The target is a YceI family protein from Alphaproteobacteria.

Target sequence: MIRRAFVLSAASVSLMPSLARAADTVAGRFIAQKKTAKLAFVSAYETDKDKLVIVATEKAHAASKTPARDAEFGEFGSAVTISLAKPGGAVSQAQLAHADFPQNPITLNNVVKGVDVKFAGDRVEGRFTTNGAQSMFEGKPYAVTFDLDLQVNVQIRPKAA

Starting binder sequence: MERHIYAAEIRIYMADGSIKTRLMLVEADDDLREAEQIVRAEIERYKRMGIDVSTDFTIERVA

Modelled complex:
Amino acid sequence: MIRRAFVLSAASVSLMPSLARAADTVAGRFIAQKKTAKLAFVSAYETDKDKLVIVATEKAHAASKTPARDAEFGEFGSAVTISLAKPGGAVSQAQLAHADFPQNPITLNNVVKGVDVKFAGDRVEGRFTTNGAQSMFEGKPYAVTFDLDLQVNVQIRPKAA
Amino acid sequence: MERHIYAAEIRIYMADGSIKTRLMLVEADDDLREAEQIVRAEIERYKRMGIDVSTDFTIERVA
Repeated sequence: MIRRAFVLSAASVSLMPSLARAADTVAGRFIAQKKTAKLAFVSAYETDKDKLVIVATEKAHAASKTPARDAEFGEFGSAVTISLAKPGGAVSQAQLAHADFPQNPITLNNVVKGVDVKFAGDRVEGRFTTNGAQSMFEGKPYAVTFDLDLQVNVQIRPKAA
Repeated sequence: MERHIYAAEIRIYMADGSIKTRLMLVEADDDLREAEQIVRAEIERYKRMGIDVSTDFTIERVA
């Protein structure tokens, strides 16, 4: 009896795969109206062949079935959603929701840069920035900037089917 | 070809009858064609999400 209980306990621990994987992390700045939003939760999903979406949010989004859509509309507070291609990490689009910006969401096309973007196994790592476009936003009512460093495990999500 | 930043506003019709605007910032060439096509693609994205969006939009060069 006692030996069988120990075996079950060990098997329970071994069924926690999150302990064997590197953590998902996001750090950096997301600023609108001179106020910084903190993004604490990040995930990444394949959306099509060689295409990913990264979702970074102030509040947890893991329970959402549509995290990118929900993030864009402010369900998780401030959020940055980044659409990019493999293997080069070219960013096609980003959607921004900032708690202190009155005209959410903001969509950015061709203005976000990926820096040192790497794909290794099922992870994406890199820095994503508006830095090159930031000077064009200053003094405007929609001046928004971000500079995010992230490391994220890529999930496979079914397309709507 | 010289590249510029364009700002566009898209209108979304809410169920309560109010209108909300969405801001786009787009880097594109100086004849507006590329920027306008990007805005129209965003409108189609909203339509695919089931959002009631106007096909009319405003666009201006901001840089």

All structures and binding effects described here are computed rather than measured, and the predictions may be mistaken.

## Aspartate at 42

What happens when E42D shortens an acidic side chain in the binder's helix? The variant is predicted to bind far more weakly than the starting design, which remains the current lead. Glu42 hydrogen-bonds to the target's Gln93 and Thr107, despite the nearby like charge of Glu72, whereas Asp42 only grazes those partners. Aspartate keeps the charge but is one methylene shorter, so reach is the likely problem.

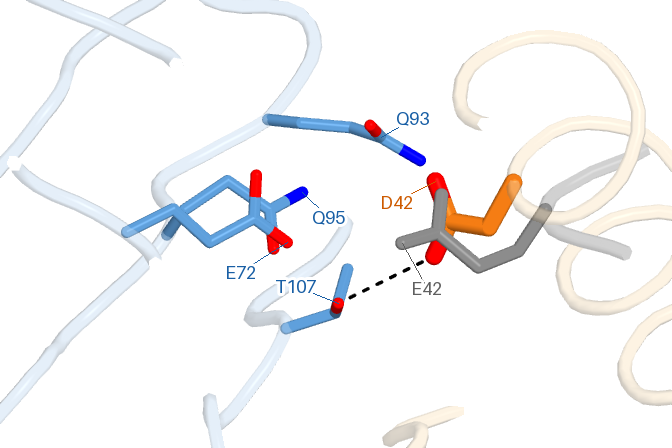
E42D beside target Glu72, Gln93, Gln95 and Thr107, with the old side chain gray, the new one orange and the target's residues blue. Each close-up shows one of several predicted models, with close polar atoms joined by dashes; the text follows the consensus of the predictions, so the two can differ.

## Leucine at 27

How does E27L, a hydrophobic replacement in the binder's second strand, fare? It is computed to be unfavorable and is dropped. Leu27 keeps the backbone hydrogen bonds to the target's Asn109 and Asn110 and still rests against Asn110. Binder Leu23 loses touch with target Phe101, but the local contacts do not explain the result.

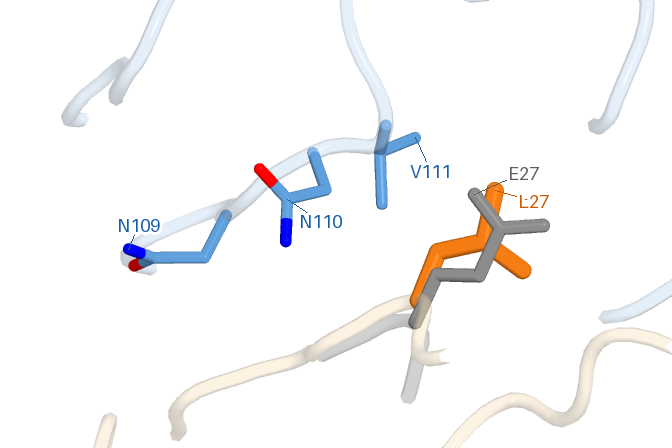
E27L with target Asn109, Asn110 and Val111.

## Threonine at 23, histidine at 27

What does L23T/E27H do to that strand? The pair is predicted to be highly damaging, and the binder can no longer be placed reliably. In the current lead, Leu23 nestles against the target's Phe101, Ile106 and Tyr142, a cluster that a small polar threonine would probably fill poorly. The cost cannot be divided between the two mutations.

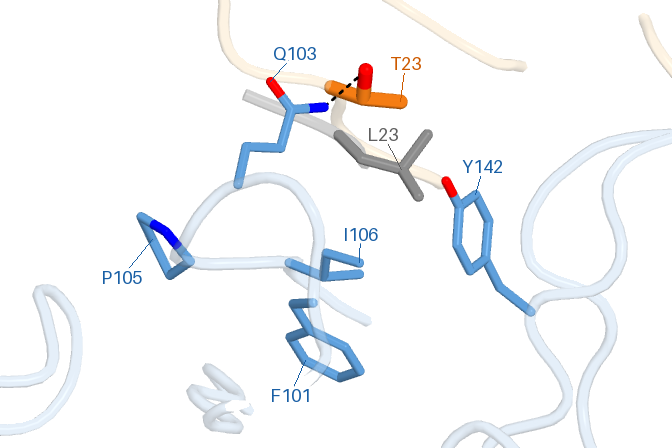
L23T with target Phe101, Gln103, Pro105, Ile106 and Tyr142.

## Aspartate at 42, isoleucine at 62

What comes of E42D/V62I, which also alters the binder's third strand? Binding is predicted to be much weaker. Ile62 settles against the target's Tyr142, which Val62 only brushes. Asp42 manages a hydrogen bond to target Gln93 but lacks glutamate's hold on Thr107. Since E42D is very costly alone, it could account for the loss.

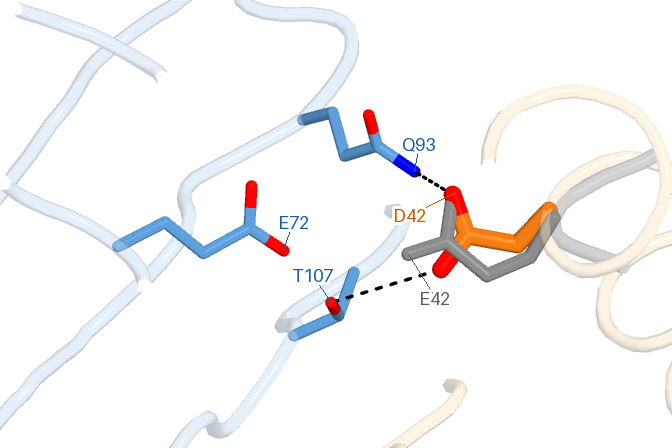
E42D with target Glu72, Gln93 and Thr107.

## Arginine at 23, aspartate at 42

How does the binder respond to L23R/E42D? This variant is computed to be strongly unfavorable, and its position on the target is uncertain. Arginine would bring a charge into the largely hydrophobic site occupied by binder Leu23. That is a plausible liability, but with E42D present its separate effect is unknown.

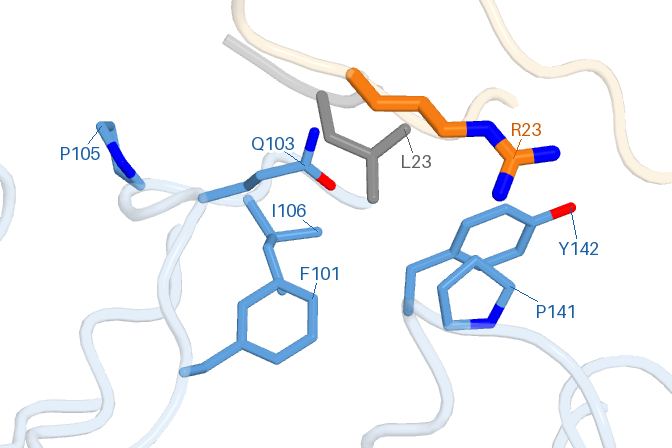
L23R, laid onto the earlier design's pose, with target Phe101, Ile106, Pro141 and Tyr142.

## Leucine at 38, proline at 42

What follows from I38L/E42P, both in the binder's helix? The variant is predicted to bind far more weakly, with no dependable bound arrangement. In the current lead, Ile38 leans on the target's Asn109. Proline cannot supply Glu42's side-chain hydrogen bonds and tends to disrupt helices, making it the likelier cause, although neither mutation is tested alone.

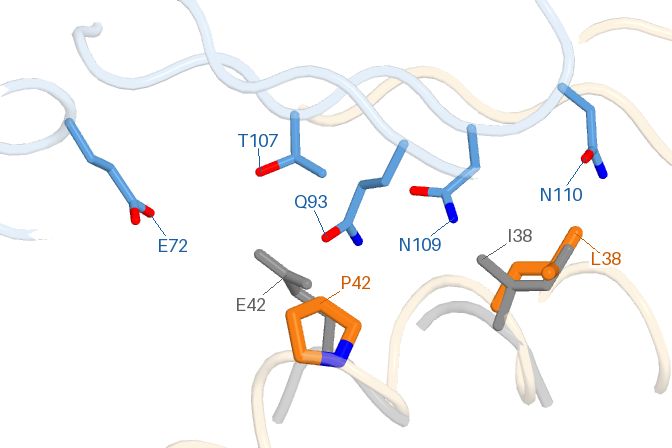
I38L/E42P, laid onto the earlier design's pose, with target Glu72, Gln93, Thr107, Asn109 and Asn110.

## Histidine at 22

What is the effect of R22H in the binder's second strand? The variant is predicted to bind more tightly and becomes the current lead. Arg22 lies against the target's Asn104 and Pro105 and hydrogen-bonds to the Asn104 backbone. His22 instead fits against Pro105, Ile106 and Thr107, bonding to the Pro105 backbone and to Thr107. A compact polar ring seems well suited to the junction of this loop and strand. Elsewhere, binder Ile5 gains contact with target Phe137, and Arg45 with Gln95.

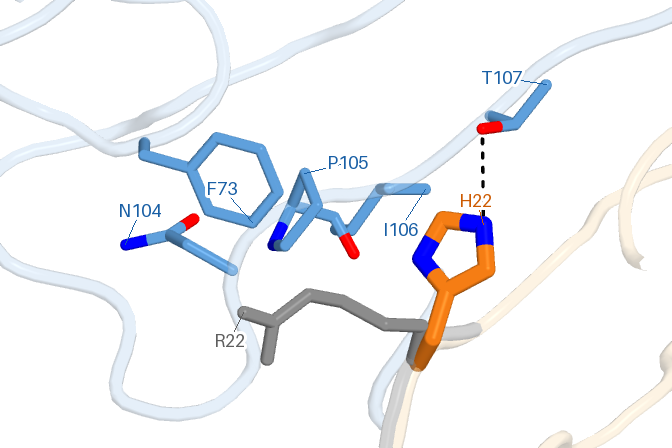
R22H with target Phe73, Asn104, Pro105, Ile106 and Thr107.

## Asparagine at 9, tyrosine at 62

Where does E9N/V62Y, in the binder's first and third strands, take the design? It is computed to be favorable, so both mutations join R22H in the current lead. Glu9 has no lasting partner, while Asn9 hydrogen-bonds to the target's Gln103. Tyr62 keeps the contacts that valine now makes with target Phe137 and Tyr142, and adds packing against Lys140 and a hydrogen bond to it from its own backbone. Binder Ile12 also comes to touch target Pro105. An amide pairing and a broader aromatic surface could each help, so the credit belongs to the pair.

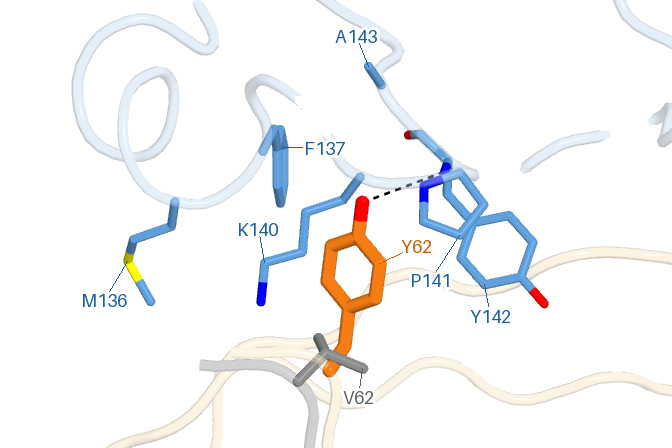
V62Y with target Met136, Phe137, Lys140, Pro141, Tyr142 and Ala143.

## Arginine at 22

What if H22R restores the original residue in this new setting? The reversal is predicted to weaken binding, and histidine stays. Arg22 returns to the target's Asn104 and Pro105, giving up Ile106 and Thr107, while binder Ile12 loses target Phe73 and Pro105. The preference for histidine thus holds in both backgrounds.

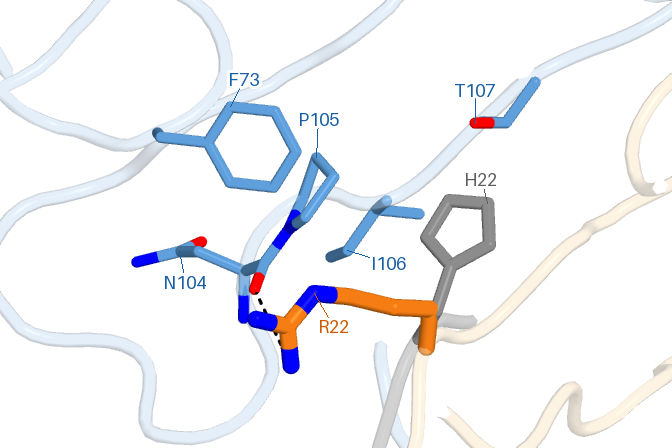
H22R with target Phe73, Asn104, Pro105, Ile106 and Thr107.

## Histidine at 23

How does L23H compare with the current lead? It is computed to be unfavorable. His23 keeps the backbone pairing with the target's Thr107 and forms a hydrogen bond to Tyr142, but loses leucine's packing on Phe101 and Ile106 and its backbone link to Pro105. The new polar bond apparently does not repay the lost hydrophobic fit.

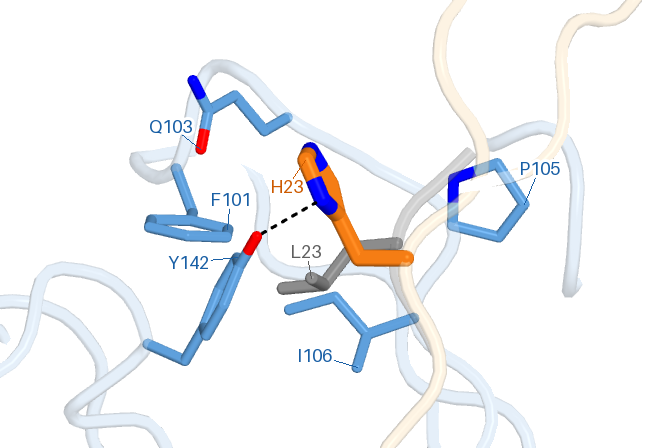
L23H with target Phe101, Gln103, Pro105, Ile106 and Tyr142.

## Threonine at 3

What does R3T do near the start of the binder's first strand? It is predicted to be very damaging. Arg3 only skims the target's Asn110, and Thr3 only skims Met136, so the contacts offer no explanation for a loss this large.

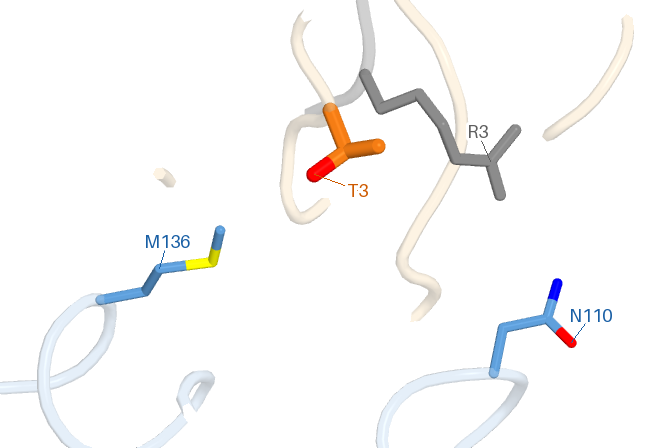
R3T with target Asn110 and Met136.

## Isoleucine at 20, arginine at 22

What results from K20I/H22R in the binder's second strand? The variant is predicted to bind much more weakly. Lys20 lightly touches the target's Asn104 and Pro105, while Ile20 finds no stable contact. Arg22 loses histidine's whole site and merely grazes target Phe73. The loss exceeds that of H22R alone, suggesting that K20I adds to the cost in this combination.

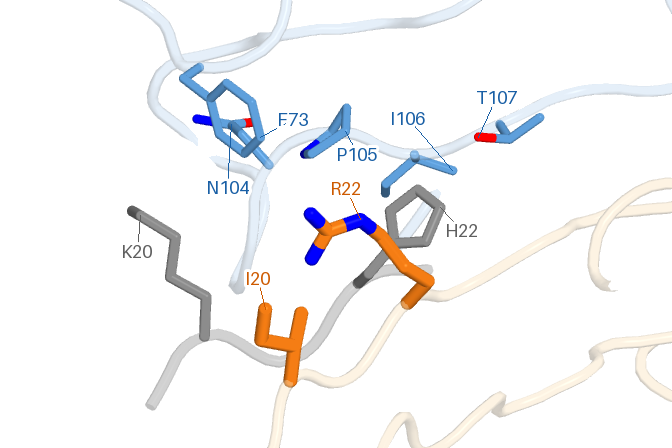
K20I/H22R with target Phe73, Asn104, Pro105, Ile106 and Thr107.

## Arginine at 22, histidine at 23

How do the neighboring mutations H22R/L23H behave together? The combination is computed to be unfavorable, as each is separately. Arg22 hydrogen-bonds to the target's Gln103 and the Asn104 backbone, while His23 trades leucine's hydrophobic cluster for contact with target Phe137. Neither packs against target Ile106 any longer, which may be why the new contacts fall short.

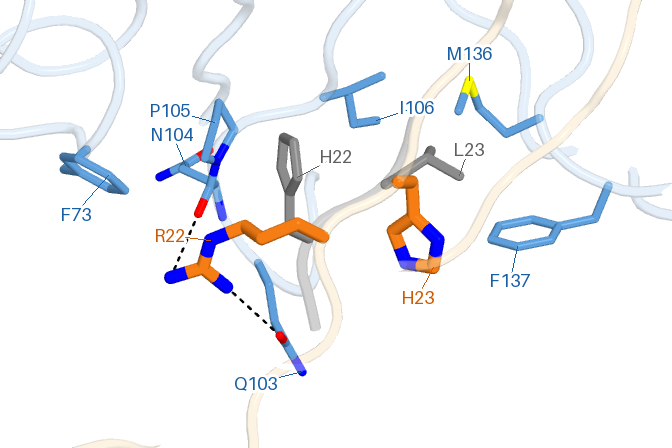
H22R/L23H with target Phe73, Gln103, Asn104, Pro105, Ile106, Met136 and Phe137.

## Glutamine at 5

What happens when I5Q puts an amide in the binder's first strand? Predicted binding becomes far weaker. Ile5 sits against Met136 and Phe137 on a target helix, whereas Gln5 leaves them and makes only glancing contact with Gln134. Binder Ala7, Asn9 and Ile12 lose contacts too, suggesting that a hydrophobic side chain here helps seat the whole strand.

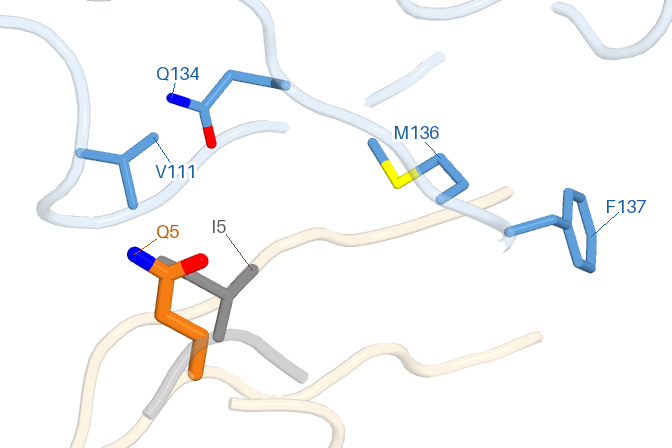
I5Q with target Val111, Gln134, Met136 and Phe137.

## Methionine at 22

How does the nonpolar replacement H22M fare? It is predicted to be severely damaging. Met22 keeps contact with the target's Pro105 but loses Ile106, Thr107 and histidine's hydrogen bonds. Arginine, which can still bond to the target's loop, costs less, so this position appears to need a hydrogen-bonding side chain.

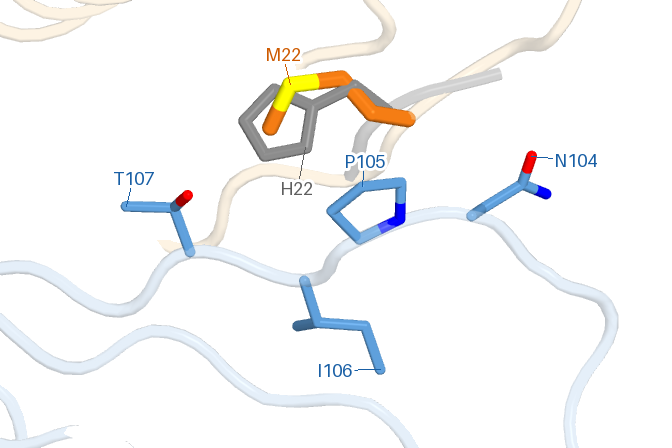
H22M with target Asn104, Pro105, Ile106 and Thr107.

## Tyrosine at 26

What difference does V26Y make in the binder's second strand? It is predicted to be tolerated, with essentially no change in binding, and the current lead keeps valine. Either side chain rests on the target's Asn109, so the ring finds no new partner. Binder Met24 gains contact with Asn109 while His22 loses several of its contacts, a reminder that contact changes do not always track the outcome.

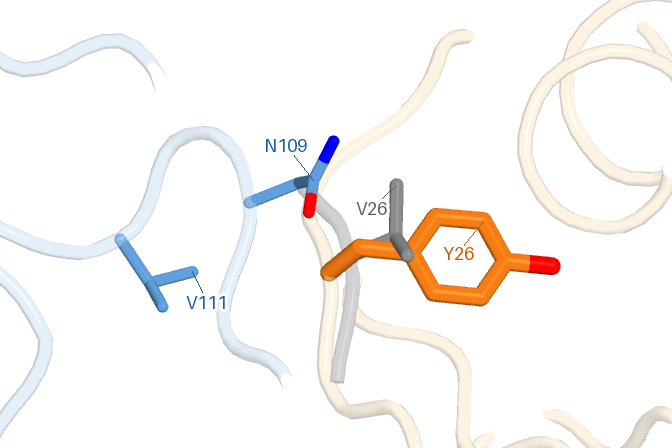
V26Y with target Asn109 and Val111.

## Valine at 12

What is the effect of I12V, which removes one carbon from a side chain in the binder's first strand? The variant is predicted to bind far more weakly. Ile12 touches the target's Phe73 and Pro105, but Val12 holds neither, and binder His22 loses its contact with target Ile106 and its bond to the Pro105 backbone. The extra carbon probably provides the reach to bridge the target's helix and loop.

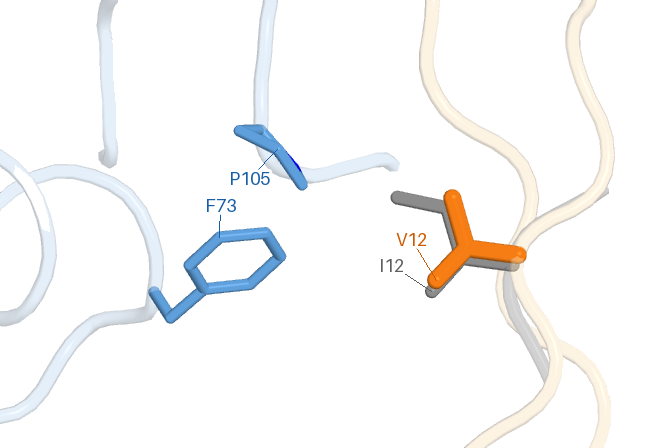
I12V with target Phe73 and Pro105.

## The overall design

The best design carries E9N/R22H/V62Y. It is predicted to bind far more tightly than the starting design, and its interface is modelled with confidence.

Final binder sequence: MERHIYAANIRIYMADGSIKTHLMLVEADDDLREAEQIVRAEIERYKRMGIDVSTDFTIERYA

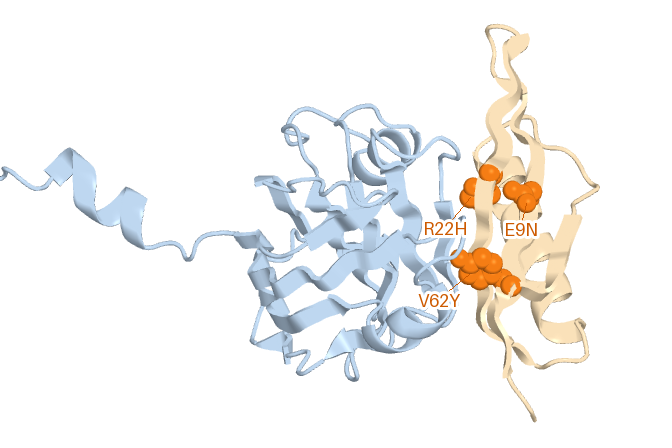
The whole final complex, with the target pale blue, the binder pale orange and the side chains that differ from the start as orange spheres.

## What this target wants

The predictions favor a binder whose second strand pairs, through the backbones of residues 23, 25 and 27, with the target's Pro105, Thr107 and Asn109. Hydrophobic side chains flank this pairing: binder Leu23 against target Phe101, Ile106 and Tyr142, Leu25 against Leu108, Phe137 and Tyr142, Ile5 against Met136 and Phe137, and Ile12 against Phe73 and Pro105.

The favored polar residues have particular shapes. Histidine suits binder position 22, beside target Pro105 and Thr107, better than arginine or methionine, and position 42 needs glutamate's length to reach both Gln93 and Thr107. Binder Asn9, facing target Gln103, and Tyr62, facing Phe137, Lys140 and Tyr142, are favored as a pair. The modelled salt bridge from binder Arg45 to target Glu72 also contributes a contact, though no variant tests it.

The predictions argue against polar replacements at binder positions 5 and 23 and against shortening the side chains at 12 and 42. They also favor keeping Arg3 over threonine and Glu27 over leucine, for reasons the contacts do not reveal, while position 26 accepts tyrosine without gain.